Q: The target is the bacterial Cysteine-rich CWC protein, possibly a single domain of it: MIELKSTLTCPECGHKVTNTMPTDACQYFFDCPGCGALLKPLPGDCCVYCSYGTVPCPPVQEDAGCCNTKET

The starting design is an antibody Fv: VH: EVKLVESGGDLVKPGGSLKLSCAASGFTFRHSIMSWVRQTPDKRLEWVATIMDFTGTTYYPDSVKGRFTISRDNAKNTLYLQMSSLKSEDTAMYYCARADVETGGGLDYWGQGTTVTVSS VL: DIELTQSPSSLTVTAGEKVTMSCKSSQSLYDKLDNKNYLTWYQQKPGQPPKLLIYWASTRHSGVPDRFTGSGSGRDFTLTISSVQAEDLAVYYCQNFDIRSPTFGAGTKLELK

This is the structural model for those sequences.
Amino acid sequence: MIELKSTLTCPECGHKVTNTMPTDACQYFFDCPGCGALLKPLPGDCCVYCSYGTVPCPPVQEDAGCCNTKET
Amino acid sequence: EVKLVESGGDLVKPGGSLKLSCAASGFTFRHSIMSWVRQTPDKRLEWVATIMDFTGTTYYPDSVKGRFTISRDNAKNTLYLQMSSLKSEDTAMYYCARADVETGGGLDYWGQGTTVTVSS
Amino acid sequence: DIELTQSPSSLTVTAGEKVTMSCKSSQSLYDKLDNKNYLTWYQQKPGQPPKLLIYWASTRHSGVPDRFTGSGSGRDFTLTISSVQAEDLAVYYCQNFDIRSPTFGAGTKLELK
Repeated sequence: MIELKSTLTCPECGHKVTNTMPTDACQYFFDCPGCGALLKPLPGDCCVYCSYGTVPCPPVQEDAGCCNTKET
Repeated sequence: EVKLVESGGDLVKPGGSLKLSCAASGFTFRHSIMSWVRQTPDKRLEWVATIMDFTGTTYYPDSVKGRFTISRDNAKNTLYLQMSSLKSEDTAMYYCARADVETGGGLDYWGQGTTVTVSS
Repeated sequence: DIELTQSPSSLTVTAGEKVTMSCKSSQSLYDKLDNKNYLTWYQQKPGQPPKLLIYWASTRHSGVPDRFTGSGSGRDFTLTISSVQAEDLAVYYCQNFDIRSPTFGAGTKLELK
């Protein structure tokens, strides 16, 4: 069962936001509504939810590896 | 094939308004961060506006803030730039561009541009 | 705002020569979080829009010939063309990539003798 909601915690200010994640993409940038910081995934992660969320993005939940970003 | 086609450029008088459009195809538009970049007659490139893919948050440089509005219609795969209070220094070729997250936000596809001339 | 200074403003070379051009940033473009330098190079041929050439300072975009090499870190970046060809006649722009306030250098114009 794929979980569509994830709570991001901003590493800069601690602000928490619960979003419904896109089901067919990995979200790379997130502009924190609490402090305005632009969040990016940690090294090795494909999306901000994988780095800072309570659950990873839906494409990662469906596969064993990184999501739709198939080339670097 | 990714395609971006700008339209709506015109000759306008100072103080006038103009709305530019960018028709997008060949990619999932709603997942893309989009920007407008202009090239002035001296060939300098100047960023004009960005709209985020999922939040829809917009960003502008001080030179156009309050006068220009970027917007998108994801159902029509179209990006817009509403320009008002136009000045002669807004004369430029206006490009629509896609920011690719896999390149760290590099503008990987650009349209052909549409020309805006602000002159008395 | 971050300023990018490109030098030289123009170059005239013979086909087959090695070309090096510089982009210097007023602030470091290195991001410790992902170990990347957020410096992008674009090529703009006459009558065409700019084309993405190099991203993250040194990674070639798809389809870019391997004669183009980006290097540098922090504040100082270099684009090198190992053997210039006729189709490389263009203006080359560097850009700091900050999605919320990107800036461009003034460009280096490459001409062939």

How does it sit on the target?

A: Numbering runs sequentially along each chain. VH Ile33, Met52 and Val101 gather around target Phe29. Nearby, VH Arg30 pairs with target Asp24, VL Asp31 and Asp34 pair with target Lys40, and VL Ile99 and Arg100 rest against target Leu38. All structures and binding effects here are computed, not measured.

Q: What does VH p.Tyr59Asn + VL p.Asp31Gln + VL p.Tyr38Trp do?

A: VH Tyr59 hydrogen-bonds to target Asp31, and both VL residues engage target Lys40. The step is expected to reduce affinity, so the starting design remains the parent sequence. No reliable pose emerges, but losing a charge beside the lysine may contribute.

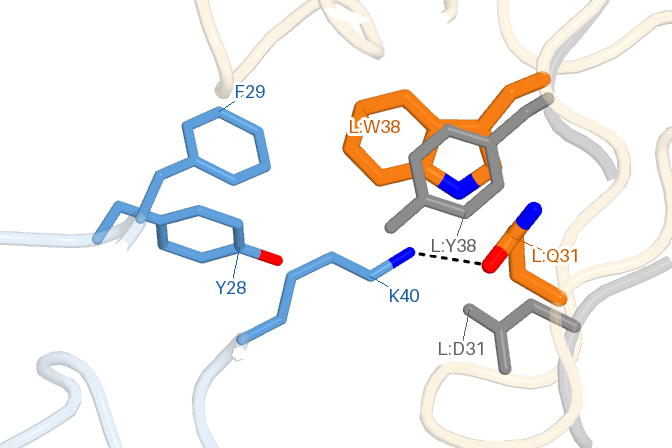
VL p.Tyr38Trp + p.Asp31Gln, with old side chains gray, new ones orange, and target Tyr28, Phe29 and Lys40 blue. Dashes in these pictures mark polar contacts in a single prediction; the text counts only contacts that most of the models share.

Q: What about VH p.Asp53Pro + p.Phe54Tyr?

A: Asp53 has no steady partner, while Phe54 lies against target Pro22 and Gln27. The pair is inferior by the score and is dropped. Its placement is too uncertain to show why.

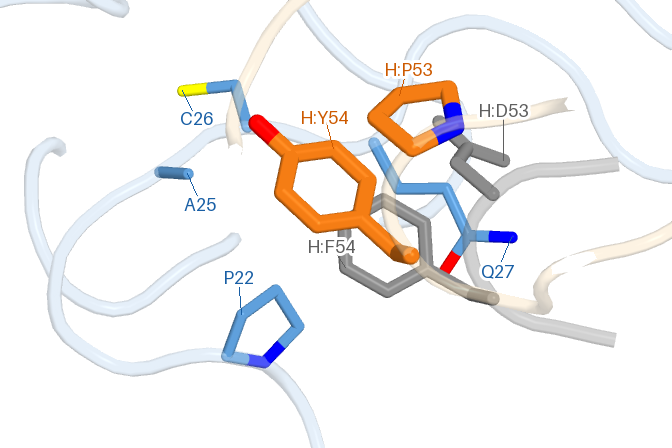
VH p.Asp53Pro + p.Phe54Tyr beside target Pro22, Ala25, Cys26 and Gln27.

Q: And VH p.His31Phe + VL p.Tyr38Leu + VL p.Phe97Met?

A: His31 hydrogen-bonds to target Asp24 and touches Ala25, Tyr38 bonds to target Lys40, and Phe97 grazes target Phe29. The step is predicted to be about neutral, and the parent sequence stays. Both hydrogen bonds go, but VH Phe31 keeps the packing, and VL Leu33 and Ile99 add contacts that may compensate.

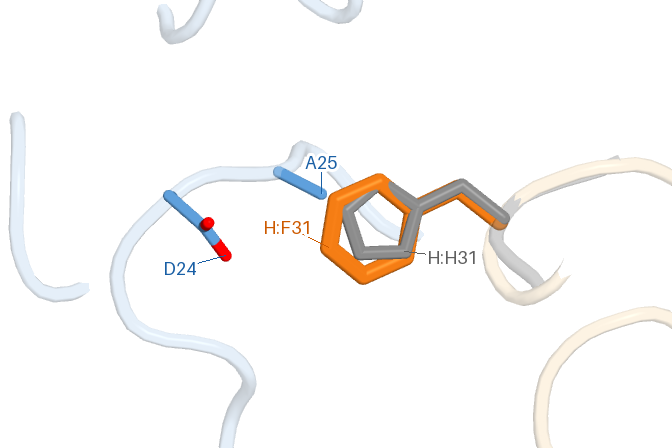
VH p.His31Phe with target Asp24 and Ala25.

Q: How does VH p.Thr28Leu + VH p.Phe54Tyr + VL p.Tyr38Gly fare?

A: Thr28 has no lasting contact, Phe54 meets target Pro22 and Gln27, and Tyr38 bonds to target Lys40. This combination is expected to enhance affinity and becomes the parent sequence. Leu28 reaches target Thr72, Tyr54 adds target Ala25, and VH Asp100 and Glu102 form salt bridges with target Lys70. These gains plausibly outweigh the hydrogen bonds lost at VL 38 and VH His31, though no single substitution can be credited.

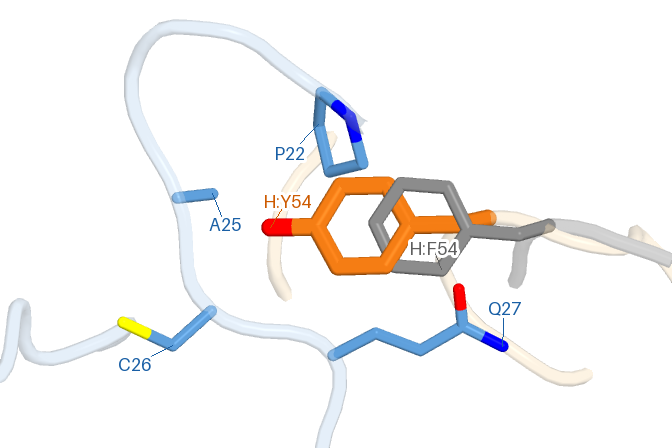
VH p.Phe54Tyr near target Pro22, Ala25, Cys26 and Gln27.

Q: What follows from VH p.Phe27Ile + VH p.Arg98Gly + VL p.Arg100Lys?

A: Both VH residues brush target Lys70. VL Arg100 engages the target through a salt bridge to Asp31, a hydrogen bond to the Gly36 backbone and packing against Leu38. By the model, this variant is far less likely to bind, and it is discarded. It has no dependable pose; perhaps lysine keeps the charge but cannot reproduce arginine's spread of hydrogen bonds.

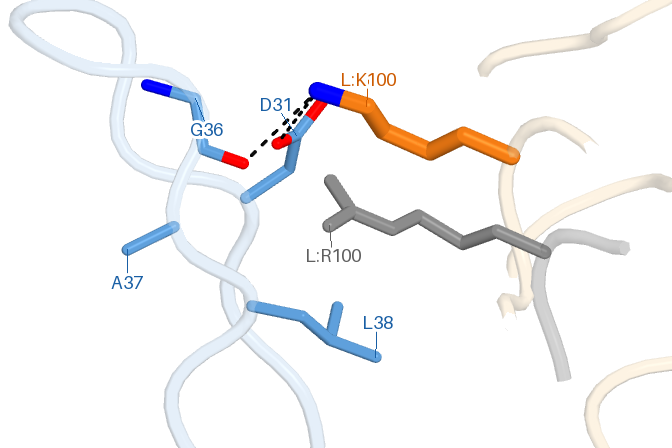
VL p.Arg100Lys with target Asp31, Gly36, Ala37 and Leu38.

Q: And VH p.Tyr54His + VL p.Arg100Pro?

A: Tyr54 covers target Pro22, Ala25 and Gln27, while Arg100 holds target Asp31, Gly36 and Leu38. The pair is predicted to be very harmful and is not kept. The geometry is unresolved, but proline cannot supply a salt bridge, and histidine offers less packing surface.

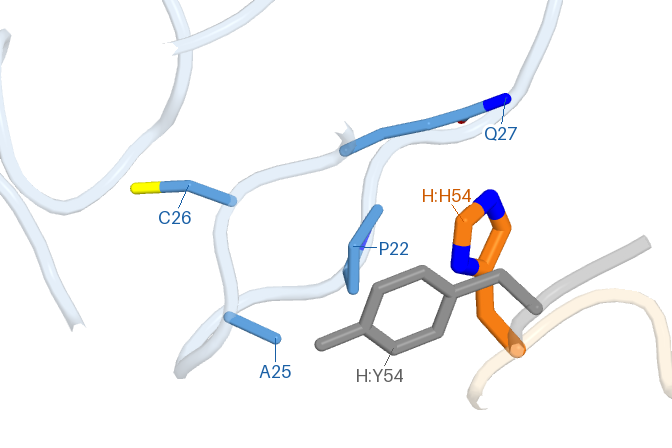
VH p.Tyr54His beside target Pro22, Ala25, Cys26 and Gln27.

Q: What about VH p.Glu102Asp + VL p.Arg100Asn?

A: Glu102 pairs with target Lys70, and Arg100 with target Asp31. The result is far inferior by the score, so the parent sequence stands. No convincing pose appears. Both side chains shorten and one loses its charge, which could break those pairings.

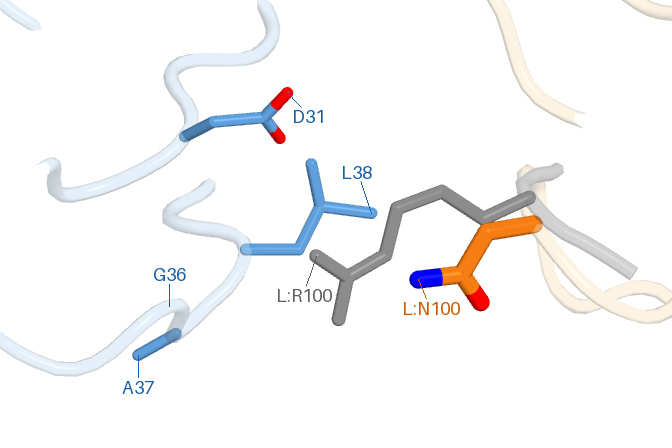
VL p.Arg100Asn near target Asp31, Gly36, Ala37 and Leu38.

Q: What does VH p.Ser32Asn + p.Thr57Asn do?

A: Ser32 only skims target Thr69, as Thr57 does target Asp31. The step is predicted to be helpful, and both substitutions carry forward. Asn32 hydrogen-bonds to the target's Thr69 backbone and Asn57 to its Asp31, suggesting that the amides span gaps the shorter hydroxyl side chains cannot. VH Leu28 also gains target Thr69, although VH Arg98 now sits near the like-charged target Lys70.

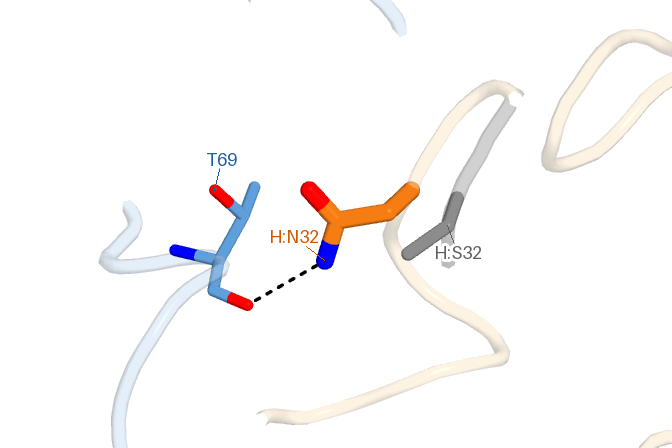
VH p.Ser32Asn with target Thr69.

Q: And VH p.Arg30Thr + VL p.Asp34Glu?

A: Arg30 forms a salt bridge with target Asp24, and Asp34 with target Lys40. This is expected to reduce affinity and is set aside. Glu34 preserves its bridge while Thr30 loses contact, so the missing arginine is the likelier cause.

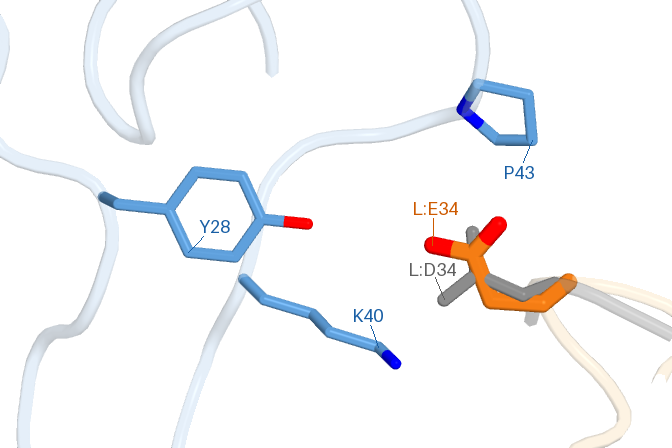
VL p.Asp34Glu beside target Tyr28, Lys40 and Pro43.

Q: How about VH p.His31Gln + VH p.Asn32Tyr + VL p.Arg100Met?

A: His31 touches target Asp24 and Thr69, Asn32 bonds to that threonine's backbone, and Arg100 engages target Asp31, Gly36 and Leu38. The model makes binding much less likely, leaving the parent sequence unchanged. Gln31 shifts to target Ala25, Tyr32 finds no steady partner, and Met100 retains packing without the polar bonds. VH Met52 also leaves target Phe29. New contacts from VH Thr55 apparently cannot cover these losses.

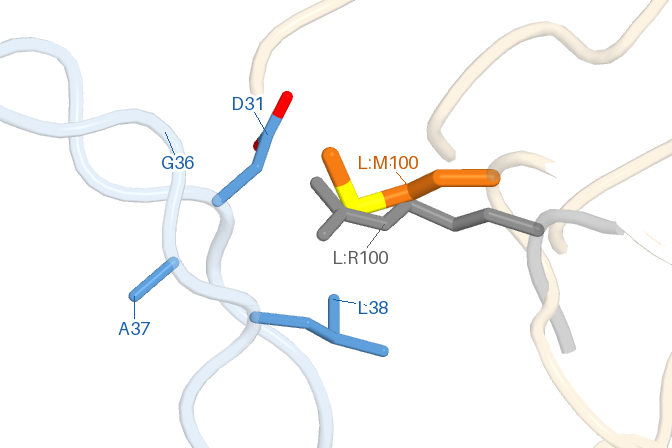
VL p.Arg100Met with target Asp31, Gly36, Ala37 and Leu38.

Q: What happens with VH p.Met52Ile + p.Tyr59His?

A: Met52 rests on target Phe29, and Tyr59 bonds to target Asp31. The step is expected to reduce affinity sharply and is dropped. His59 keeps the bond, but Ile52 hardly reaches the ring, and VH Tyr54 loses target Gln27. A shorter, branched side chain may fit position 52 poorly.

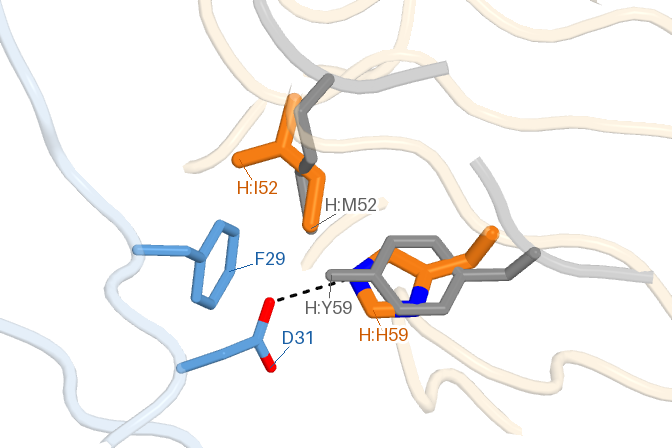
VH p.Met52Ile + p.Tyr59His near target Phe29 and Asp31.

Q: And VH p.Met52Gln + p.Asp53Pro?

A: Met52 again starts against target Phe29, with Asp53 unengaged. This design is superior by the score and becomes the parent sequence. Gln52 keeps the packing and hydrogen-bonds to the target's Gln27 and Phe29 backbone, while Pro53 grazes that Gln27. Glutamine seems to combine methionine's reach with a useful polar tip. Pro53 also appears in the rejected second step, so its own contribution is unclear.

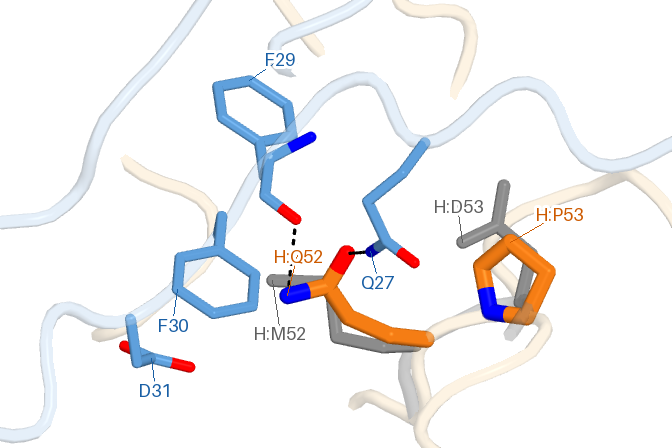
VH p.Met52Gln + p.Asp53Pro beside target Gln27, Phe29, Phe30 and Asp31.

Q: What about VH p.Val101Pro + VL p.Ile99Ala?

A: Val101 contacts target Tyr28 and Phe29, and Ile99 contacts target Phe29 and Leu38. The pair is predicted to be strongly harmful and is discarded. Without a trustworthy pose, lost hydrophobic packing or a distorted loop are only possible explanations.

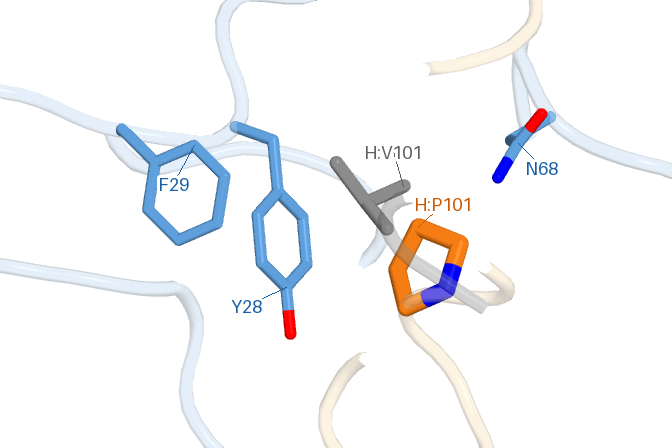
VH p.Val101Pro with target Tyr28, Phe29 and Asn68.

Q: And VH p.Gly56Asn + p.Gly106Val?

A: Neither glycine steadily touches the target. The step is predicted to be harmless but no real gain, so the parent sequence stays. The new side chains find no partners either, which may explain this, although VL Phe97 loses contact with target Phe29.

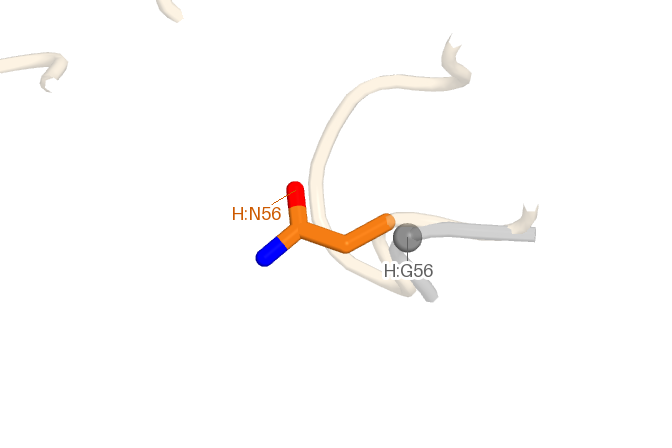
VH p.Gly56Asn, with no target residue close enough to draw.

Q: How does VH p.Leu28Gln + VL p.Asp31Glu fare?

A: Leu28 lies along target Thr69, Glu71 and Thr72, and VL Asp31 pairs with target Lys40. Expected affinity is about unchanged, and neither substitution is kept. Gln28 trades some packing for a hydrogen bond to the target's Glu71 backbone, and Glu31 keeps the salt bridge, apparently an even exchange.

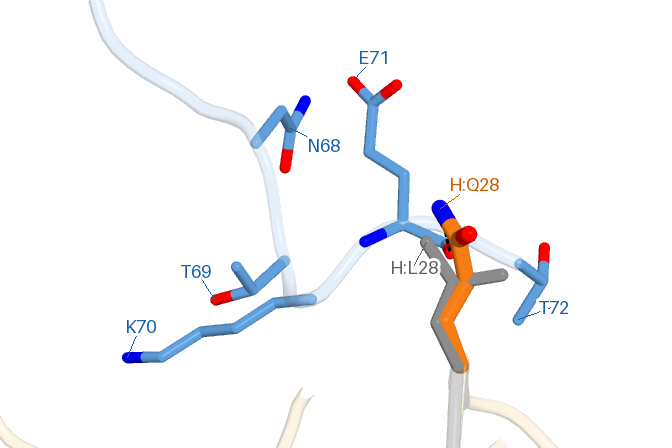
VH p.Leu28Gln along target Asn68 to Thr72.

Q: What does VH p.Gln52Met + p.Tyr54Gln do?

A: Gln52 bonds to target Gln27 and Phe29. Tyr54 covers target Ala25 to Gln27 and bonds to the Cys26 backbone. The variant is far inferior by the score and is rejected. Met52 still touches target Phe29 and Gln54 meets target Pro22 and Gln27, but those hydrogen bonds vanish, along with some packing by VL Phe97 and Ile99. The losses probably add up.

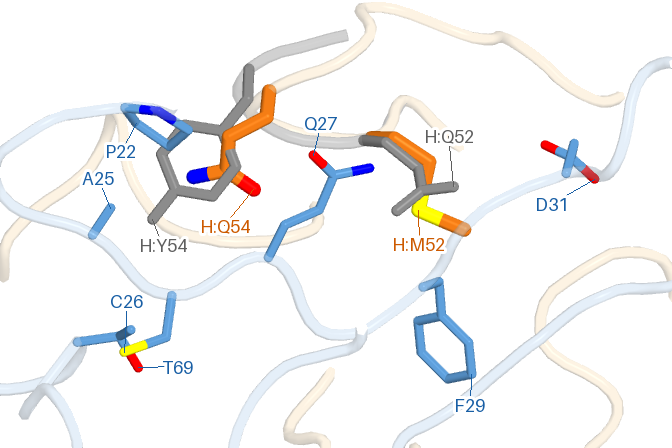
VH p.Gln52Met + p.Tyr54Gln with target residues including Pro22, Cys26, Gln27 and Phe29.

Q: Which design is best overall?

A: It is the parent sequence from the twelfth step: VH: EVKLVESGGDLVKPGGSLKLSCAASGFLFRHNIMSWVRQTPDKRLEWVATIQPYTGNTYYPDSVKGRFTISRDNAKNTLYLQMSSLKSEDTAMYYCARADVETGGGLDYWGQGTTVTVSS VL: DIELTQSPSSLTVTAGEKVTMSCKSSQSLYDKLDNKNGLTWYQQKPGQPPKLLIYWASTRHSGVPDRFTGSGSGRDFTLTISSVQAEDLAVYYCQNFDIRSPTFGAGTKLELK

It carries VH p.Thr28Leu + p.Ser32Asn + p.Met52Gln + p.Asp53Pro + p.Phe54Tyr + p.Thr57Asn, with VL p.Tyr38Gly. By the model it is far more likely to bind than the start, with moderate confidence in the interface.

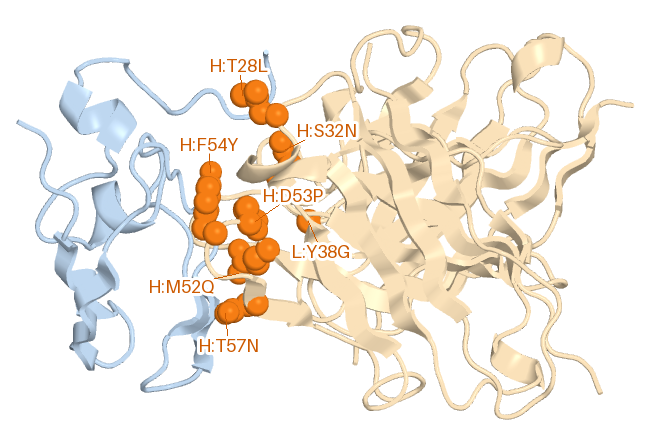
The final complex, with the target pale blue, the binder pale orange, and side chains differing from the start as orange spheres.

Q: What does this target want from a binder?

A: The predictions favor hydrophobic cover for target Phe29 and its neighbors, supplied by VH Ile33, VH Val101 and VL Ile99, with an aromatic ring at VH 54. They also favor amides at VH 32, 52 and 57 that reach hydrogen-bond partners. Charges should be complementary: VH Arg30 for target Asp24, VL Arg100 for target Asp31, acids at VL 31 and 34 for target Lys40, and acids at VH 100 and 102 for target Lys70.

Because the substitutions come in groups, individual preferences remain inferences. Still, every step replacing VL Arg100 is predicted to be very harmful. The predictions also argue against removing VH Arg30, shortening VH 52 or disturbing the hydrophobic center, while VH 28, 56 and 106 appear more tolerant.